Scientist: How can a small helical protein grip a surface where lysines and arginines surround exposed hydrophobic side chains? That is the problem on this tRNA-specific adenosine deaminase from Eubacteriales.

Target: MMNKEFFMREALKEALKSYSINEVPIGCVIVKDGEIIARAHNNREQNKDPLGHAELIAIKNAAKHLGGWRLVGCDMYVTLEPCIMCSGAIMDSRIENLYIGAIDDKRGCVASYLPILKDRMIPHNVNYEYIQTISPYIIKRFFRHLRRLKKESKNKI

Starting minibinder: DERERLRDRLFDALEALIELEADTDDEDDDEVIDRAIIAFADDDPDLPELLDAVRRAVARARARQ

Predicted complex (target, then binder):
């Protein structure tokens, strides 16, 4: 099994944690020297925190682990294409390689909706790659799950 | 270990459902799949039984092909 597949599956495990707390299922791991040094999942609603994105939490945890803000030699695996906020944080953190488990045509800011990494409009050294995963299906199921919960709440009235 | 085996069972089931394009299915099967996902995330001891139910849901989806 390729190292990329293993680490992306670890990010998917984090995404399922968000699923279980009714958050959009986005997970992230940061890897250095073949070891996962940070894990995080989406928790905006649970923590009432607009910055509660998997990527930002993972970057912060990795920086704490390393004792510095520069994530030199680190790779990030994230299950959904980062938004504008997280793409900026990724560029500033000095992450070397970014692996993405699903395209986000509506809010993705690596190479999709507003392609700030692809077009290199801001100088950076981040390499990125998309990996085909089950993440789009997990996200689809999550919104179906929410619709079912809303139906159940309505029927109890 | 056992946790890795259970993860592989869950992800294999989800991959099978993707290949079958089974996302317009029975509401009871959807609920079982959602429960298995949540049980995996929470380390719920009921996960093995839920994965058995998911296996049957996959088999039903295959039979409709």
């Amino acid at each position: 099994m390729m190292n990329k597949e293993f680490f992306m599956r670890e990010a998917l495990k984090e995404a399922l944690k968000s699923y279980s707390i009714n958050e959009v299922p986005i997970g992230c791991v940061i890897v250095k020297d073949g070891e996962i040094i940070a894990r995080a999942h989406n928790n905006r609603e649970q923590n009432k925190d607009p910055l509660g994105h998997a990527e930002l939490i993972a970057i912060k945890n990795a920086a704490k682990h390393l004792g510095g803000w520069r994530l030199v030699g680190c790779d990030m695996y994230v299950t959904l294409e980062p938004c504008i906020m997280c793409s900026g944080a990724i560029m500033d953190s000095r992450i070397e390689n970014l692996y993405i488990g699903a395209i986000d045509d509506k809010r993705g800011c690596v190479a999709s909706y507003l392609p700030i990494l692809k077009d290199r409009m801001i100088p950076h050294n981040v390499n990125y790659e998309y990996i085909q995963t089950i993440s789009p299906y997990i996200i689809k199921r999550f919104f179906r799950h929410l619709r079912r919960l809303k139906k159940e709440s309505k029927n109890k009235i | 270990d056992e946790r890795e085996r259970l993860r592989d069972r869950l992800f294999d089931a989800l991959e099978a459902l993707i290949e079958l394009e089974a996302d317009t299915d029975d509401e009871d099967d959807d609920e079982v799949i959602d429960r298995a996902i949540i049980a995996f995330a929470d380390d719920d001891p009921d996960l093995p039984e839920l994965l058995d139910a998911v296996r049957r849901a996959v088999a039903r989806a295959r039979a409709r092909q």

Colleague: Every structure and outcome here is computed, not measured. Each step mutates the binder, and the contact partners belong to the target. The best design so far is the reference.

Scientist: Take glutamate in place of Phe11 and tryptophan in place of both Asp12 and Ile33. Phe11 rests on Arg9, Leu12, Leu16 and Ile134, Asp12 grazes Arg9, and Ile33 meets Arg141.

Colleague: The variant ranks far lower, with no reliable pose. Charge in a hydrophobic patch may contribute, though the mutations cannot be separated.

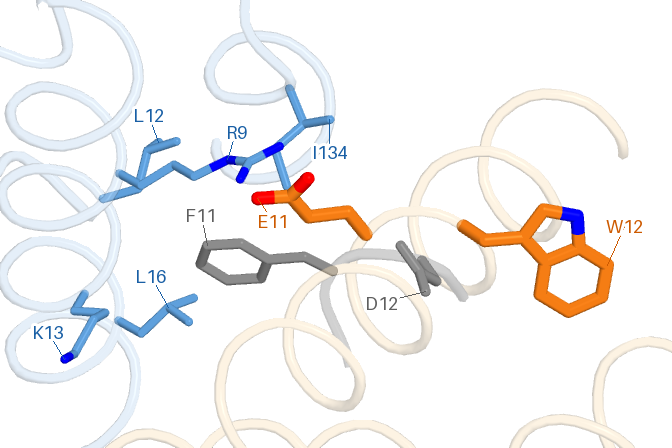
Glutamate at binder position 11 and tryptophan at 12 near target Arg9, Leu12 and Leu16, with old side chains gray, new ones orange and target residues blue. Dashes in these pictures mark polar contacts in a single prediction; the text follows the consensus of the predictions, so the two can differ.

Scientist: What about threonine in place of Glu21, a first-helix residue with no lasting contact?

Colleague: That is predicted to be beneficial and becomes the reference. Thr21 hydrogen-bonds to Arg141, including through backbone, which probably steadies this end of the helix.

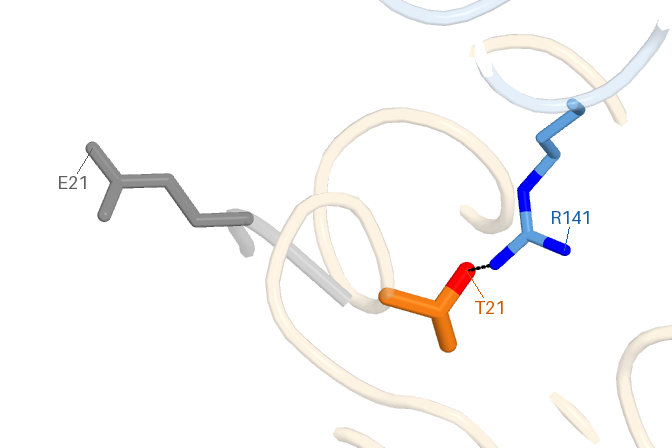
Threonine in place of Glu21 beside target Arg141, with the old binder overlaid on the new pose.

Scientist: On the second helix, try leucine in place of Ile37, tryptophan in place of Phe40 and tyrosine in place of Ala41. Ile37 touches Leu16 and Tyr19, Phe40 touches Lys13 and Leu16, and Ala41 meets Lys17.

Colleague: They are predicted to bind much worse. Tyr41 reaches Leu16, but Leu37 loses it, Trp40 loses Lys13, and Thr21's backbone bond disappears. The combined bulk may shift the helix.

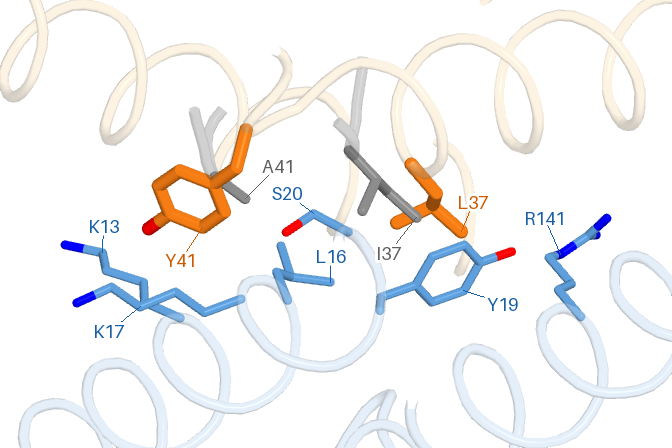
Tyrosine at binder position 41 and leucine at 37 near target Leu16, Lys17 and Tyr19.

Scientist: And proline in place of Asp8, leucine in place of Ile18 and tyrosine in place of Phe40? Asp8 pairs with Lys13, and Ile18 lies against Tyr137.

Colleague: This ranks lower. Leu18 adds Ile138 and Tyr40 keeps its partners, but Pro8 gives up the salt bridge and may distort the helix.

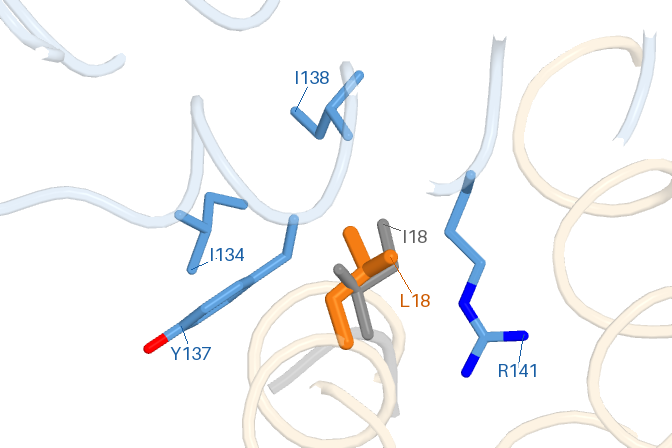
Leucine in place of Ile18 near target Tyr137 and Ile138.

Scientist: Consider glutamate in place of Ala22, arginine in place of Asp30 and methionine in place of Phe40. Loop residue Ala22 contacts Tyr137 and Lys140, while Asp30 bridges Arg141, Arg144 and Arg148.

Colleague: Predicted binding diminishes sharply. Glu22 hydrogen-bonds to Tyr137 and Met40 holds its contacts, but Arg30 sits near Arg148, and binder Asp34 loses His145 and Arg148. Repulsion is a likely contributor.

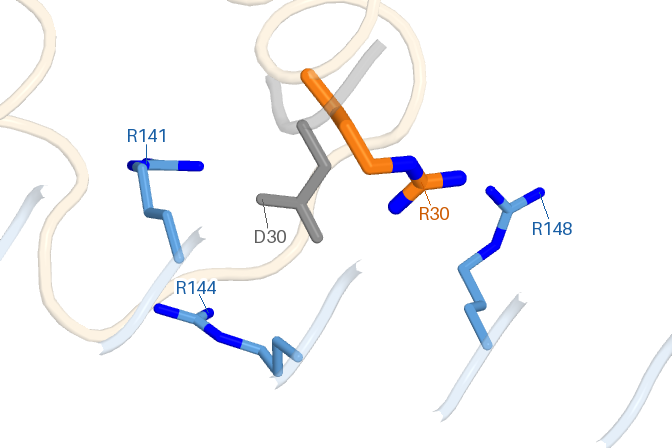
Arginine in place of Asp30 by target Arg141, Arg144 and Arg148.

Scientist: Suppose we have valine in place of Ile37, glutamine in place of Ile38, which touches Ser20, and glutamate in place of Phe40?

Colleague: The set is predicted to be deleterious. Val37 retains its partners and Gln38 bonds to Ser20's backbone, but Glu40 loses Lys13. Removing the ring may leave this patch poorly covered.

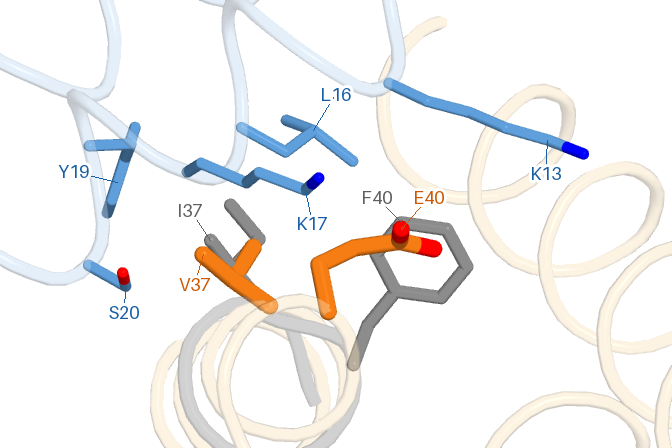
Valine at binder position 37 and glutamate at 40 near target Lys13, Leu16 and Tyr19.

Scientist: How about glutamate in place of Thr24, glutamine in place of Asp30 and aspartate in place of Ile33? Thr24 has a backbone hydrogen bond with Arg144, and the others contact the same arginine cluster.

Colleague: It ranks far lower, and no trustworthy pose emerges. Losing Asp30's charge or Ile33's packing could be responsible.

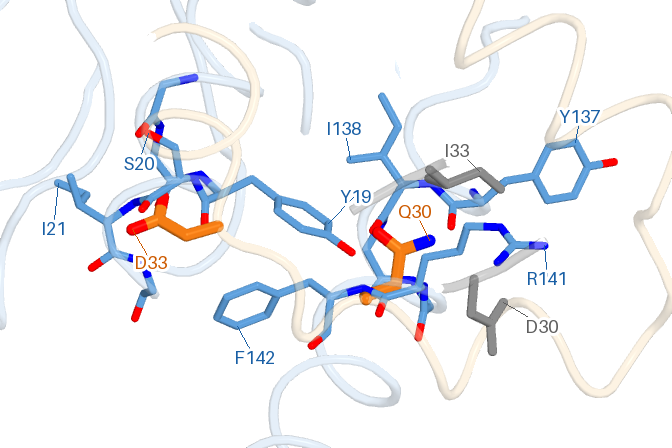
Glutamine at binder position 30 and aspartate at 33, overlaid on the earlier pose near target Tyr19, Tyr137 and Arg141.

Scientist: And arginine in place of Glu31, which has no stable partner?

Colleague: That is predicted to be neutral. Arg31 also stays clear of the target, which presumably makes the charge reversal tolerable.

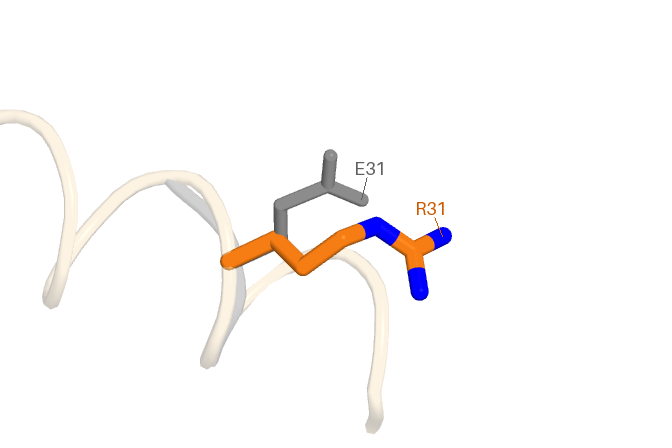
Arginine in place of Glu31, with no target residue close enough to draw.

Scientist: Try isoleucine in place of Glu15, tyrosine in place of Glu19 and tryptophan in place of Asp25. Glu15 pairs with Arg9 and touches Ile134, Glu19 brushes Ile134 and Tyr137, and Asp25 pairs with Arg144.

Colleague: The ranking hardly moves. Ile15 meets Ile134, binder Tyr19 meets Ile134 and Tyr137, and Trp25 leans on Arg144. Packing, plus binder Asp8 pairing with Arg9, may offset the lost salt bridges.

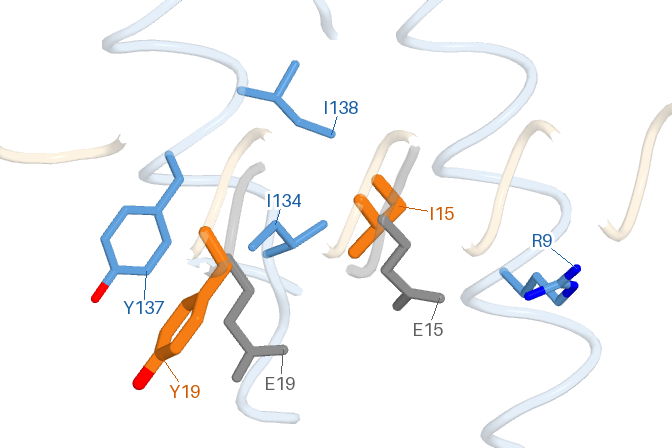
Isoleucine at binder position 15 and tyrosine at 19 near target Arg9, Ile134 and Tyr137.

Scientist: What of valine in place of Ile38, against Ser20?

Colleague: Predicted binding is essentially unchanged. Val38 still reaches Ser20, so the extra carbon seems dispensable.

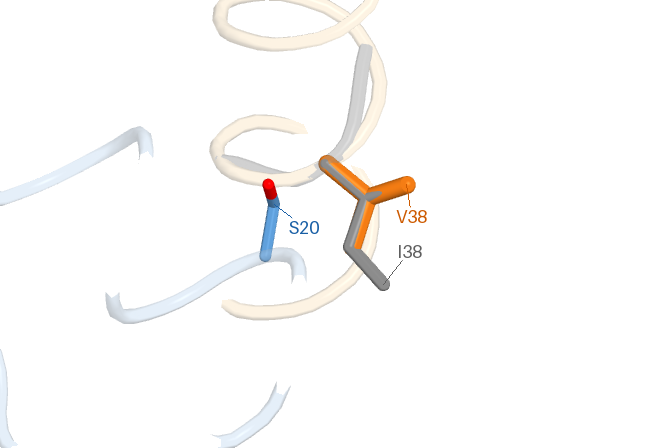
Valine in place of Ile38 beside target Ser20.

Scientist: Take methionine in place of Glu15, tyrosine in place of Ile33 and leucine in place of Ala41, whose partners include Arg9, Arg141 and Lys17 respectively.

Colleague: These are predicted to be strongly deleterious. Met15 gains Leu16 and Ile138, and Tyr33 gains target Tyr19. However, the salt bridge from position 15, Thr21's backbone bond and Ile38's contact vanish, perhaps because larger side chains displace the helices.

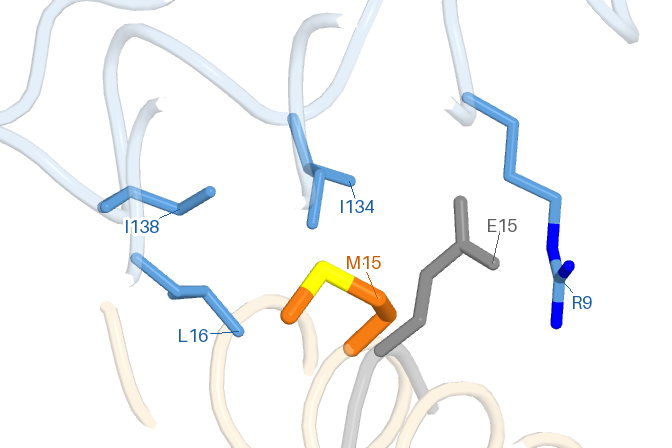
Methionine in place of Glu15 among target Arg9, Leu16, Ile134 and Ile138.

Scientist: What about glutamine in place of both Asp8 and Ile38, with tryptophan in place of Phe40? The old residues contact Lys13, Ser20 and the Lys13–Leu16 patch.

Colleague: Together they are predicted to boost binding, giving a new reference. Gln8 hydrogen-bonds to Lys13, Gln38 keeps Ser20, and Trp40 spans Lys13, Leu16 and Lys17. The broad ring plausibly suits leucine and the lysines' hydrocarbon stems. Still, Trp40 and Gln38 each appear in lower-ranked variants, so context seems to matter.

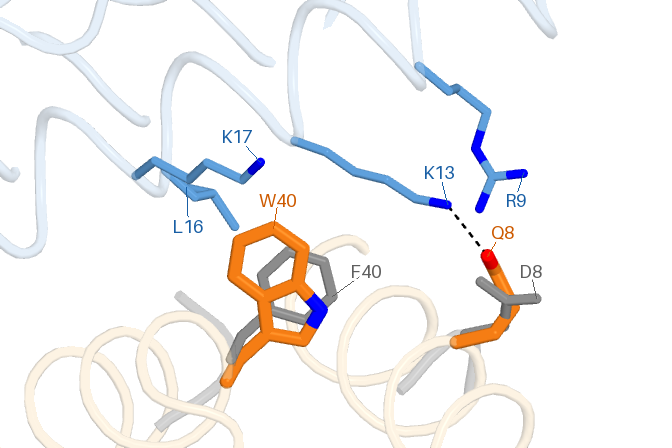
Tryptophan at binder position 40 and glutamine at 8 near target Lys13, Leu16 and Lys17.

Scientist: And isoleucine in place of Glu19, which now rests on Ile134?

Colleague: It is predicted to bind worse. Ile19 touches the same residue, so the contacts do not explain the drop.

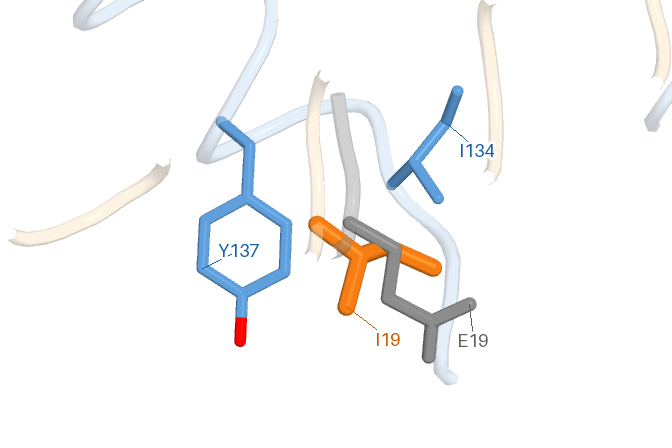
Isoleucine in place of Glu19 near target Ile134 and Tyr137.

Scientist: Consider glutamate in place of both Thr21 and Asp30, with histidine in place of Asp34. Thr21 bonds to Arg141, Asp30 now bridges Arg141 and Arg144, and Asp34 engages Tyr19, His145 and Arg148.

Colleague: The combination ranks about level. Glu21 pairs with Arg141, Glu30 preserves the bridges, and His34 nestles against Tyr19 and His145. Binder Glu31 picks up Arg148, so the acids may compensate for the lost bonds.

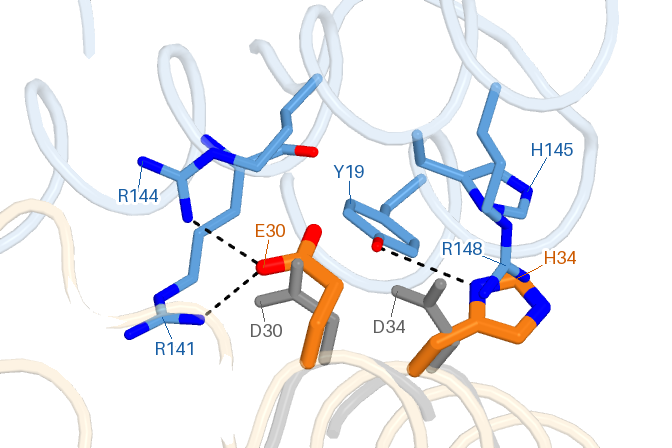
Glutamate at binder position 30 and histidine at 34 by target Tyr19, Arg141, Arg144, His145 and Arg148.

Scientist: How about isoleucine in place of Asp12, methionine in place of Glu19 and asparagine in place of Ile37? Asp12 now pairs with Arg9, Glu19 meets Ile134, and Ile37 covers Leu16 and Tyr19.

Colleague: That ranks much lower. Met19 keeps Ile134, but Ile12 has no steady partner. Asn37 bonds to Leu16's backbone while losing Tyr19, and Trp40 slips off Leu16. A polar residue may fit this hydrophobic patch poorly.

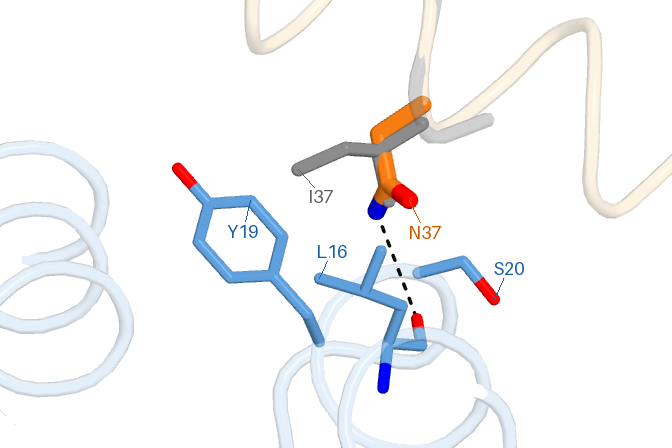
Asparagine in place of Ile37 near target Leu16, Tyr19 and Ser20.

Scientist: Try tryptophan in place of Phe11, threonine in place of Asp34 and lysine in place of Gln38. Phe11 covers Arg9, Leu12, Lys13 and Leu16, Asp34 holds Tyr19, His145 and Arg148, and Gln38 touches Ser20.

Colleague: They are predicted to diminish binding. Lys38 keeps Ser20, but Trp11 loses Arg9 and Thr34 retains only Tyr19. Either loss could matter.

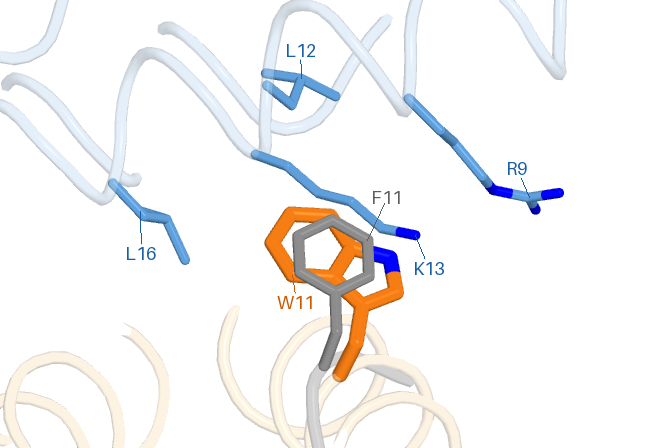
Tryptophan in place of Phe11 among target Arg9, Leu12, Lys13 and Leu16.

Scientist: And serine in place of Thr24, now just skimming Arg144?

Colleague: The predicted effect is neutral. Ser24 has a backbone hydrogen bond with Arg144, which probably needs no particular side chain.

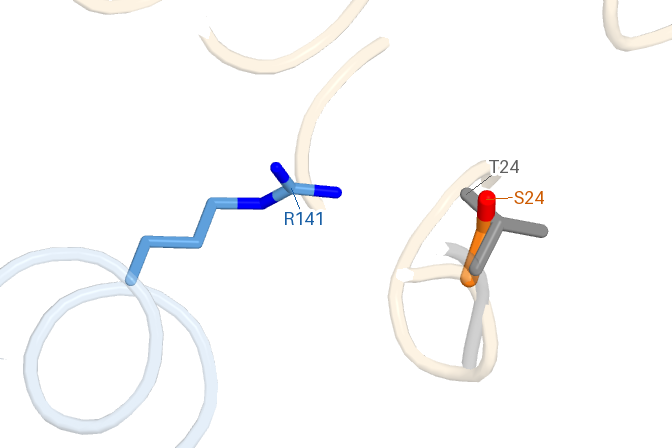
Serine in place of Thr24, shown with target Arg141.

Scientist: Which design is best overall?

Colleague: The one carrying Gln8, Thr21, Gln38 and Trp40. It ranks far higher than the start, with a confidently modelled interface.

Final minibinder: DERERLRQRLFDALEALIELTADTDDEDDDEVIDRAIQAWADDDPDLPELLDAVRRAVARARARQ

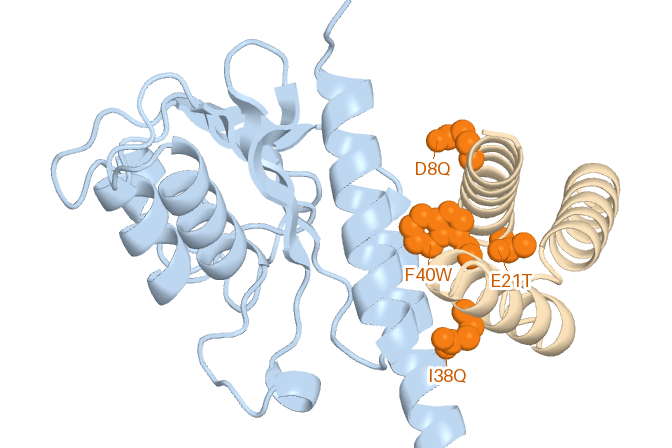
The final complex, with the target pale blue, the binder pale orange and side chains that differ from the start as orange spheres.

Scientist: So what does this target want?

Colleague: The predictions favor hydrophobic cover around target Leu16, from binder Phe11, Ile37 and Trp40, and over target Ile134 and Tyr137, from binder Ile18. At the target's arginine cluster, they favor an acid at binder position 30, with Ile33 packing and Thr21 and Asp34 making polar contacts, though those last two can be exchanged in combination. Binder Gln8, Asp12 and Glu15 supply polar partners for target Lys13 and Arg9, while positions 24, 31 and 38 tolerate some variation.

Mostly from combined mutations, the predictions argue against removing the acid at 30, polar residues at 11 or 37, replacing Ile33, and bulk at 41. Isoleucine at 19 ranks lower even alone, so a hydrophobic neighbor does not always call for a hydrophobic side chain.